Designing an antibody Fv against a Caballeronia glutamine amidotransferase-related protein

The target is a glutamine amidotransferase-related protein from Caballeronia, or possibly one domain of it.

Target sequence: MPGGADMTRVAGQIEAARFGWLASIPVVGLCLGMQSMATAIARLALKSEEIGIKEAKPDARVASFEPIHVGKDGVLLHRSGLRPISLVPGSRIAAMLGAQASILCNHRYRLSPALEAPLATLGVTVSAHDETGSIADAIEADKHPFFAGMQGHPELSSRDGAPHPLLIAFLDAAAHRS

The site takes in helical surface around Leu46 and from Pro113 to Thr121, strand residues such as Ser86 and His129, and neighbouring loops.

The binder has a heavy chain (HC) and a light chain (LC), each numbered sequentially. Residues marked HC or LC are the binder's, and all others are the target's. Each variant is compared with the reference, the best design so far. All structures and effects on binding here are computed, not measured in a laboratory.

Starting design: VH: QVQLVQSGAEVKKPGSSVKVSCKASGGSLGESYVSWVRQAPGQGLEWMGWIFPVFQHTNYAQKFQGRVIITADESSNTAYMELNSLKSEDTAVYYCAKEEEEYDDDSGLYHRTYLDIWGQGTMVTVSS VL: DIVLTQTPLSLPVSLGDQASISCRSSQSLLRSGNFFVLHWYLQKPGQSPKLLIYKSSYRASGVPDRFSGSGSGTDFTLKISRVEAEDLGVYFCSQNYNALHATFGAGTKLELK

Here is the predicted structure of the unmutated complex.
Amino acid sequence: MPGGADMTRVAGQIEAARFGWLASIPVVGLCLGMQSMATAIARLALKSEEIGIKEAKPDARVASFEPIHVGKDGVLLHRSGLRPISLVPGSRIAAMLGAQASILCNHRYRLSPALEAPLATLGVTVSAHDETGSIADAIEADKHPFFAGMQGHPELSSRDGAPHPLLIAFLDAAAHRS
Amino acid sequence: QVQLVQSGAEVKKPGSSVKVSCKASGGSLGESYVSWVRQAPGQGLEWMGWIFPVFQHTNYAQKFQGRVIITADESSNTAYMELNSLKSEDTAVYYCAKEEEEYDDDSGLYHRTYLDIWGQGTMVTVSS
Amino acid sequence: DIVLTQTPLSLPVSLGDQASISCRSSQSLLRSGNFFVLHWYLQKPGQSPKLLIYKSSYRASGVPDRFSGSGSGTDFTLKISRVEAEDLGVYFCSQNYNALHATFGAGTKLELK
Repeated sequence: MPGGADMTRVAGQIEAARFGWLASIPVVGLCLGMQSMATAIARLALKSEEIGIKEAKPDARVASFEPIHVGKDGVLLHRSGLRPISLVPGSRIAAMLGAQASILCNHRYRLSPALEAPLATLGVTVSAHDETGSIADAIEADKHPFFAGMQGHPELSSRDGAPHPLLIAFLDAAAHRS
Repeated sequence: QVQLVQSGAEVKKPGSSVKVSCKASGGSLGESYVSWVRQAPGQGLEWMGWIFPVFQHTNYAQKFQGRVIITADESSNTAYMELNSLKSEDTAVYYCAKEEEEYDDDSGLYHRTYLDIWGQGTMVTVSS
Repeated sequence: DIVLTQTPLSLPVSLGDQASISCRSSQSLLRSGNFFVLHWYLQKPGQSPKLLIYKSSYRASGVPDRFSGSGSGTDFTLKISRVEAEDLGVYFCSQNYNALHATFGAGTKLELK
């Protein structure tokens, strides 16, 4: 699933992620794509359509993604630039990238920490964090052919035109789809 | 600032059921889960399960699956734990507890703690 | 299930002593390169447990700095630099590594000699 700032496509991305999950079809998401994947799984786990990405749907009853921090003047913290991340040992993403990596960030919203447990009921876990552990930077599934996403743009921070290991793994999973 | 107040002590016979309430004040039970933990006399703590109150979504420890029912009533800001088919081994203090967010000076962000706000406990005695 | 083993089960002290309590996990509790999903509680007689340390080393609000947590992987330690009377009680470690299910150690009773 594509990343980007086009909030008008979020509802469609969430439904595409839900369909790929239910149909056991490989899914990959970057940035807003990862947020849409996590939102789809949270809706399934909690059996509610009232969960939404606050940036795209400010009136969502329950935020799947919430501001990282709101300053006193109402200005949102903007996590931008190349940022180090820590990957969970034994995760799929750690096998691809090692224990430490960097991503190119451009976001103001993070996975609501309260939703990590609901996601885990469906086997979707947070597999990377920022240096503090407060921001989820990757999610993945343990019992799906391929369901993985990252908050940042690894392909933008490495080499232009060269496939990132996450995308290669997705294409391999798509080629072997049963 | 959130406080959890539980219902009073109960004495029950084997084979019966108990339902313990946990009312929140100073804040909503909200978008986080509420856990139930018990402690038999002189024993350690044993996690029983949790509920995500807004959506009534539950997750139970395997030991209690089929005997425990955790519910919540958002309008009364109250969670409930019902334990069925009581045995003498179920004699314990039953606690409700929830996460809280703590501000971390080092990162400048709020971190989700673990089971930070606890009710006062409810003694349930199962005896003939 | 992840088993937490606490040692010692009883720790007699005098006021002003340094105390150290161990918790060993049956598997690694590392979530990322900089935190572990292990927490410490104090339960005084007749009271509910009180959170002291979360994520191995972060002090909860209102907890005095004489309490510190450390450790990595499977081995964790709670230290009290100078025991005060209000510190007496039972200490539990707890984990919620997979975010679904929590377990607790058996407890360590900190008591006067």

We begin with LC Gly33Ile in CDR-L1. The starting design has no reliable placement on the target, so the glycine has no contacts to assign. What does the edit do to the strength of the complex?

Prediction: It strengthens it, and this variant becomes the reference. The isoleucine rests against Ser86 and Gln100, probably anchoring the loop with a hydrophobic side chain that glycine lacks.

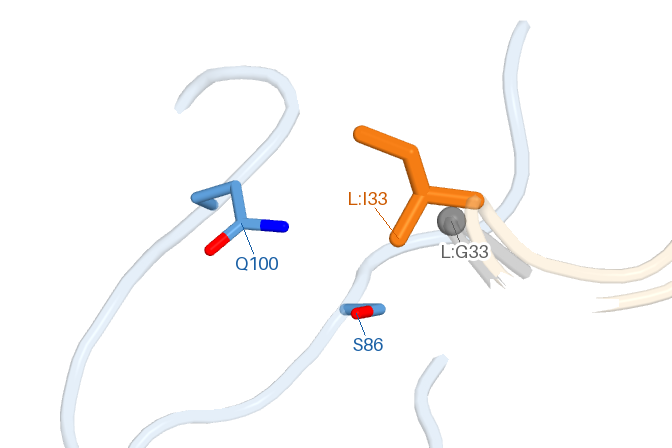
LC Gly33Ile beside Ser86 and Gln100, with the old residue gray, the new one orange and target residues blue. Here and below, any dashes link polar atoms that lie close in one sampled model; the discussion ignores those that don't recur across predictions.

Next come HC Val54Ile and HC Arg112Tyr. The valine lies against Arg61 and Val62, while the arginine, in CDR-H3, rests on Pro113 and hydrogen-bonds to its backbone. How should this variant rank against the reference?

Prediction: Far below it. The binder no longer settles convincingly on the target. Tyrosine may be unable to reproduce arginine's backbone bond, though crowding by the isoleucine could also be responsible.

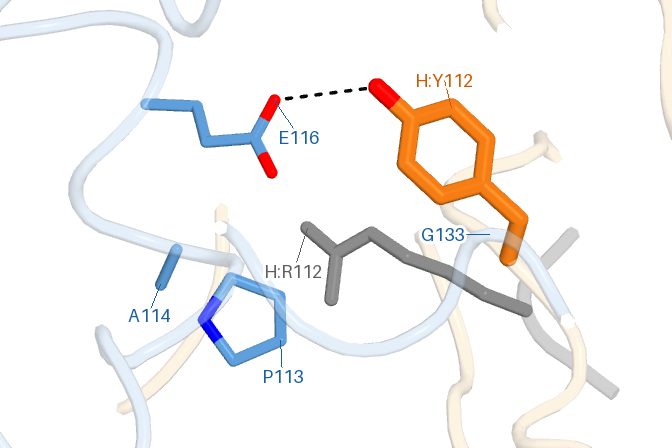
HC Arg112Tyr with Pro113, Ala114, Glu116 and Gly133.

Consider HC Tyr33Phe, HC Asn59Gly, HC Tyr103Ile and HC Arg112Met. In that order, the old residues contact Ala117, graze Thr121, lean on His69 and bond to the Pro113 backbone. Is this variant a tighter or a looser binder?

Prediction: Much looser, with no dependable placement. Methionine keeps much of arginine's length but cannot donate its hydrogen bond. That is a plausible cost, though the other edits may contribute.

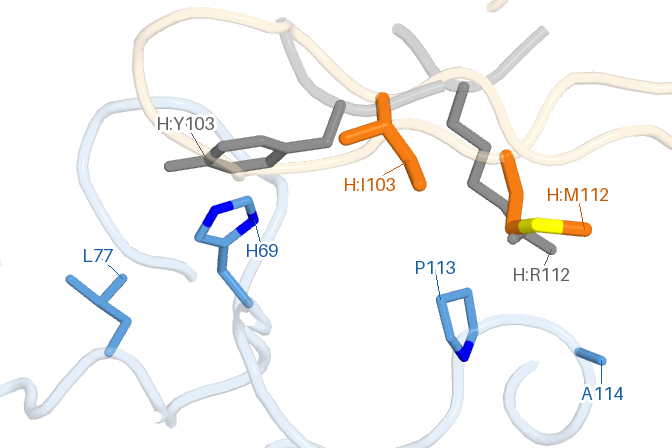
HC Arg112Met and HC Tyr103Ile with His69, Leu77, Pro113 and Ala114.

LC Arg31Lys changes a CDR-L1 residue that forms a salt bridge with Glu116 and lies against His129. Does binding rise?

Prediction: No, it falls, and the placement becomes uncertain. Positive charge alone is apparently insufficient. Arginine's longer reach and flat guanidinium group may let it engage both partners at once.

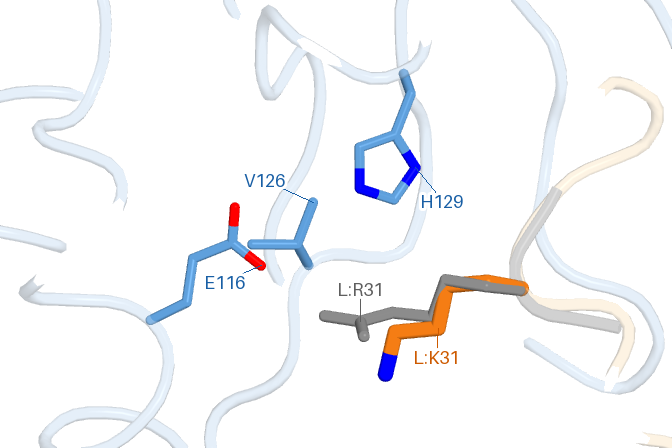
LC Arg31Lys with Glu116, Val126 and His129.

LC Phe35Ile replaces a ring that sits against His129 and Gly133. If we keep only gains in binding, does it qualify?

Prediction: It doesn't; binding goes down, and no clear arrangement emerges. In this reference's pose, the smaller, branched side chain may not span the surface that the ring covers.

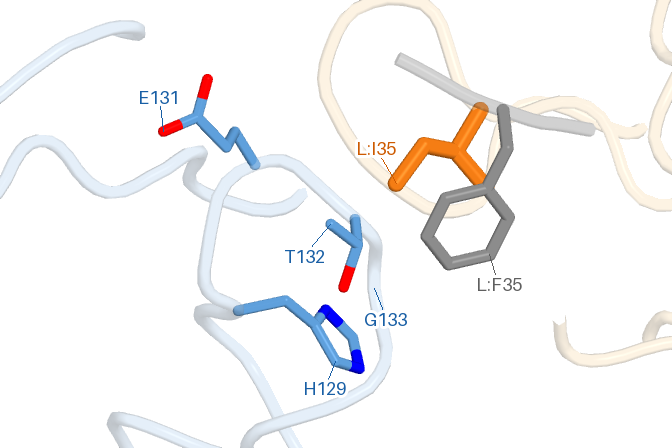
LC Phe35Ile with His129, Glu131, Thr132 and Gly133.

Now take HC Tyr33Ala, HC Asn59Leu, HC Glu101Lys and LC Asn98Gln. The tyrosine contacts Ala117, and the asparagines brush Thr121 and Ala120 respectively. The glutamate pairs with Arg110 but also sits near the like-charged Glu66. Does this set help or harm binding?

Prediction: It harms it greatly, leaving the binder without a trustworthy position. Reversing the charge could relieve repulsion from Glu66 only to create it with Arg110, and alanine strips away a contacting ring. Neither effect is isolated.

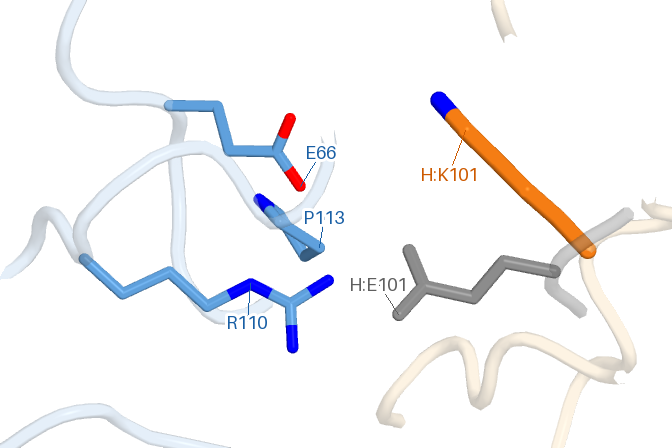
HC Glu101Lys with Glu66, Arg110 and Pro113.

The next variant combines HC Ser32Phe, HC Leu109Asn, HC Arg112Leu and LC Asn34Arg. The serine skims Ala114, the leucine presses on Thr132, the arginine bonds to Pro113, and the asparagine lightly meets Ser86 and Glu131. What happens to the strength of the complex?

Prediction: It weakens sharply, and the placement is unresolved. A greasy contact turns polar while two marginal contacts gain bulk. Every variant lacking HC Arg112 has fared badly, which suggests that it matters, but none changes it alone.

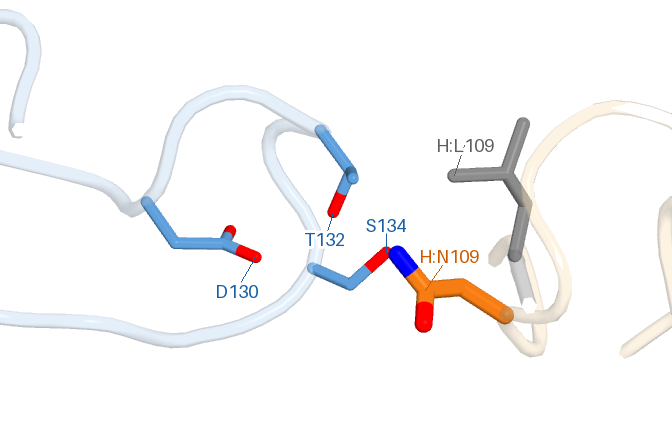
HC Leu109Asn with Asp130, Thr132 and Ser134, the variant overlaid on the earlier design's pose.

LC Leu30Gln alters a residue nestled against Pro89. Where should this variant rank?

Prediction: Below the reference, with no firm docking position. Proline's ring is nonpolar, so it probably suits leucine better than an amide that needs hydrogen-bonding partners.

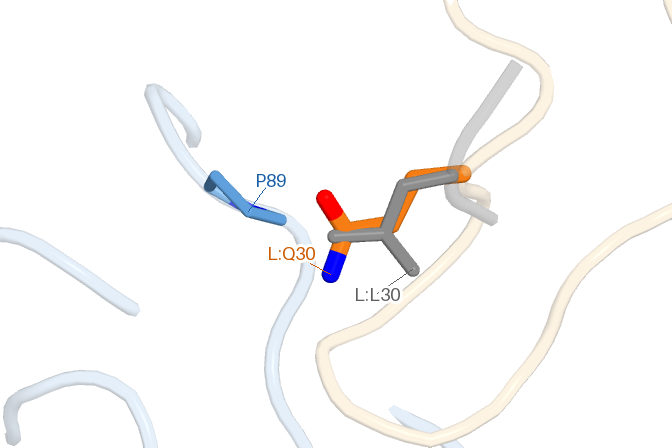
LC Leu30Gln beside Pro89.

Consider HC Phe55Asn, HC Tyr110Val, LC Arg31Tyr and LC Tyr97Ile. The phenylalanine, in CDR-H2, sits among Leu46, Ser48, Glu50, Ile51 and Val62. HC Tyr110 leans on Arg110, LC Arg31 pairs with Glu116, and LC Tyr97 grazes Val88. Is binding tighter or looser?

Prediction: Far looser, and the complex has no credible arrangement. Putting a small amide into a largely hydrophobic patch and removing the salt bridge are both likely costs, though their shares are unknown.

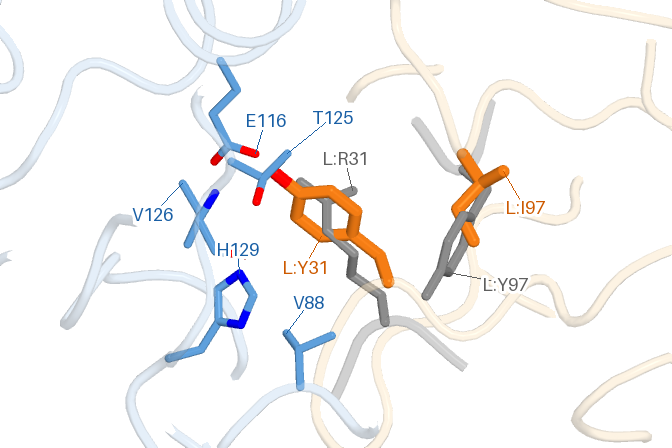
LC Arg31Tyr and LC Tyr97Ile with Val88, Glu116, Thr125, Val126 and His129, the variant overlaid on the earlier design's pose.

LC Ser32Gly and LC Ala99Pro change residues that rest on Ser86 and Ala117 respectively. Does binding rise?

Prediction: Yes, by a large margin, and this variant is the new reference. The glycine's backbone hydrogen-bonds to Ser86, and the proline keeps the Ala117 contact. The binder shifts, so that HC Tyr33 bonds to the Ala114 backbone and HC His57 meets Pro118. HC Glu101 escapes Glu66, while a salt bridge from HC Glu74 to Arg61 is lost. Glycine may let CDR-L1 approach more closely, and proline may stiffen CDR-L3, but the credit belongs to the pair.

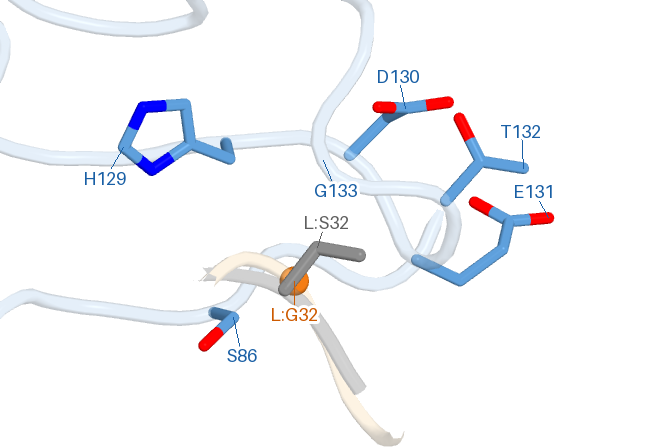
LC Ser32Gly with Ser86 and the stretch from His129 to Gly133, the old binder overlaid on the new pose.

Now come HC Glu31Leu, HC His57Phe, HC His111Ile and, again, LC Phe35Ile. HC Glu31 and HC His111 have no stable target partners. HC His57 hydrogen-bonds to Thr121 and the Ala45 backbone and also contacts Leu46 and Pro118, while LC Phe35 now rests on Thr132. Does this set qualify as a gain?

Prediction: It qualifies; binding goes up, and the variant becomes the reference. HC Phe57 gives up the hydrogen bonds but lies against Leu46, Pro118 and Thr121, a surface that seems to suit a nonpolar ring. HC Leu31 brushes Ala114, and HC Ile111 brushes Thr132 and Ser134. LC Ile35, unfavorable earlier, preserves the Thr132 contact. The shifted pose may tolerate it, or the other edits may outweigh its cost.

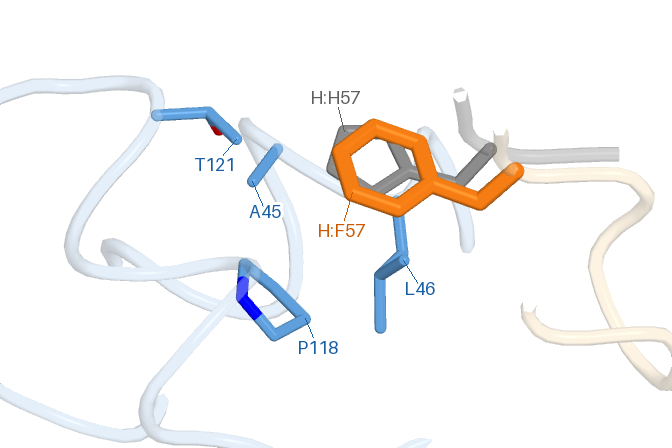
HC His57Phe with Ala45, Leu46, Pro118 and Thr121.

Take HC Phe55Leu, LC Gly32Thr, LC Ile33His and LC Leu100Tyr. The phenylalanine occupies the Leu46 patch, and the glycine bonds to Ser86. The isoleucine contacts Pro84 and Glu131, bonding backbone to backbone with the latter, and the leucine covers Ala120 and Thr121. Do these edits help or harm?

Prediction: They harm binding severely, and a well-defined placement is lost. Leucine may underfill the patch, and the larger residues may crowd close contacts, but no single cause can be picked out.

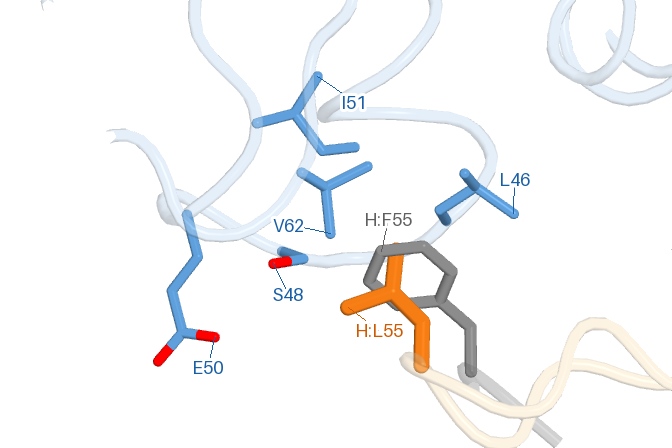
HC Phe55Leu with Leu46, Ser48, Glu50, Ile51 and Val62.

Next are HC Phe52Pro, HC Tyr110Val, LC Gly32Leu and LC Pro99Glu. The old residues contact, respectively, Leu46 and Ala114, His69, Ser86, and Ala117. What does this do to the strength of the complex?

Prediction: It weakens it greatly. The binder moves, HC Pro52 lacks the Leu46 contact, and HC Tyr33 loses its Ala114 bond. LC Leu32 touches Ser86, Val88 and His129 but makes no backbone bond, and LC Glu99 lands near Glu116, where repulsion is likely. HC Val110 gains backbone bonds to Thr132 and Ser134, apparently too little to compensate.

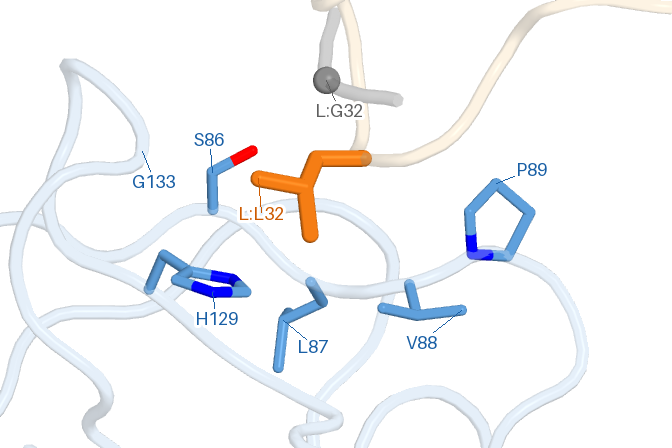
LC Gly32Leu with Ser86, Leu87, Val88, Pro89, His129 and Gly133, the old binder overlaid on the new pose.

HC Tyr110Pro and LC Arg31Lys replace a ring resting on His69 and the arginine that engages Glu116 and His129. How should this variant rank?

Prediction: Below the reference. The proline contacts Ile68, Arg110 and Ser134 and makes backbone bonds to Thr132 and Ser134. The lysine keeps His129 but loses the salt bridge, and HC Arg112 loses its Pro113 bond. Those losses probably outweigh the gains, consistent with the result for lysine alone.

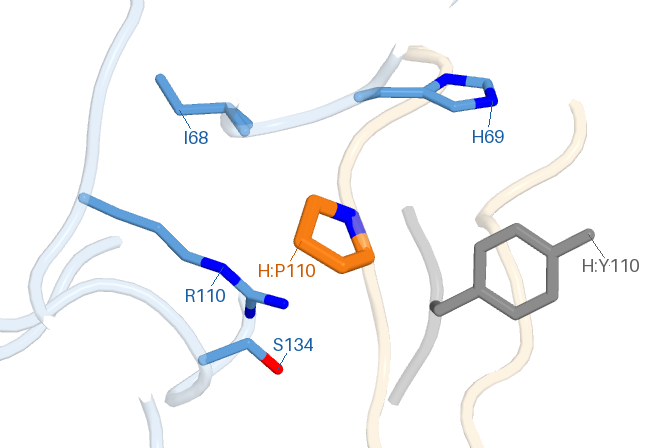
HC Tyr110Pro with Ile68, His69, Arg110 and Ser134.

The best design overall carries HC Glu31Leu, HC His57Phe, HC His111Ile, LC Ser32Gly, LC Gly33Ile, LC Phe35Ile and LC Ala99Pro. It is predicted to bind far better than the start, with a confidently modelled interface.

Final design: VH: QVQLVQSGAEVKKPGSSVKVSCKASGGSLGLSYVSWVRQAPGQGLEWMGWIFPVFQFTNYAQKFQGRVIITADESSNTAYMELNSLKSEDTAVYYCAKEEEEYDDDSGLYIRTYLDIWGQGTMVTVSS VL: DIVLTQTPLSLPVSLGDQASISCRSSQSLLRGINIFVLHWYLQKPGQSPKLLIYKSSYRASGVPDRFSGSGSGTDFTLKISRVEAEDLGVYFCSQNYNPLHATFGAGTKLELK

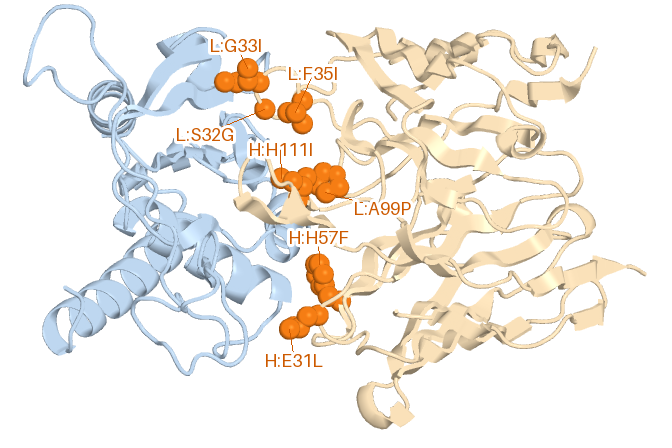
The whole final complex, with the target pale blue, the binder pale orange and side chains that differ from the start as orange spheres.

What does this target want? The predictions favor aromatic rings at HC 52, 55 and 57 around Leu46, with HC Trp50, LC Pro99 and LC Leu100 covering the helix at Ala117, Ala120 and Thr121. HC Tyr33 and HC Arg112 supply hydrogen bonds to that helix's backbone. In CDR-L1, they favor arginine at LC 31 for Glu116, glycine at LC 32 beside Ser86, and hydrophobic side chains at LC 30, 33 and 35.

They disfavor lysine at LC 31 and glutamine at LC 30. Less certainly, since these edits come in groups, they argue against shrinking HC Phe55, replacing HC Arg112, adding bulk at LC 32 or placing an acid near Glu116.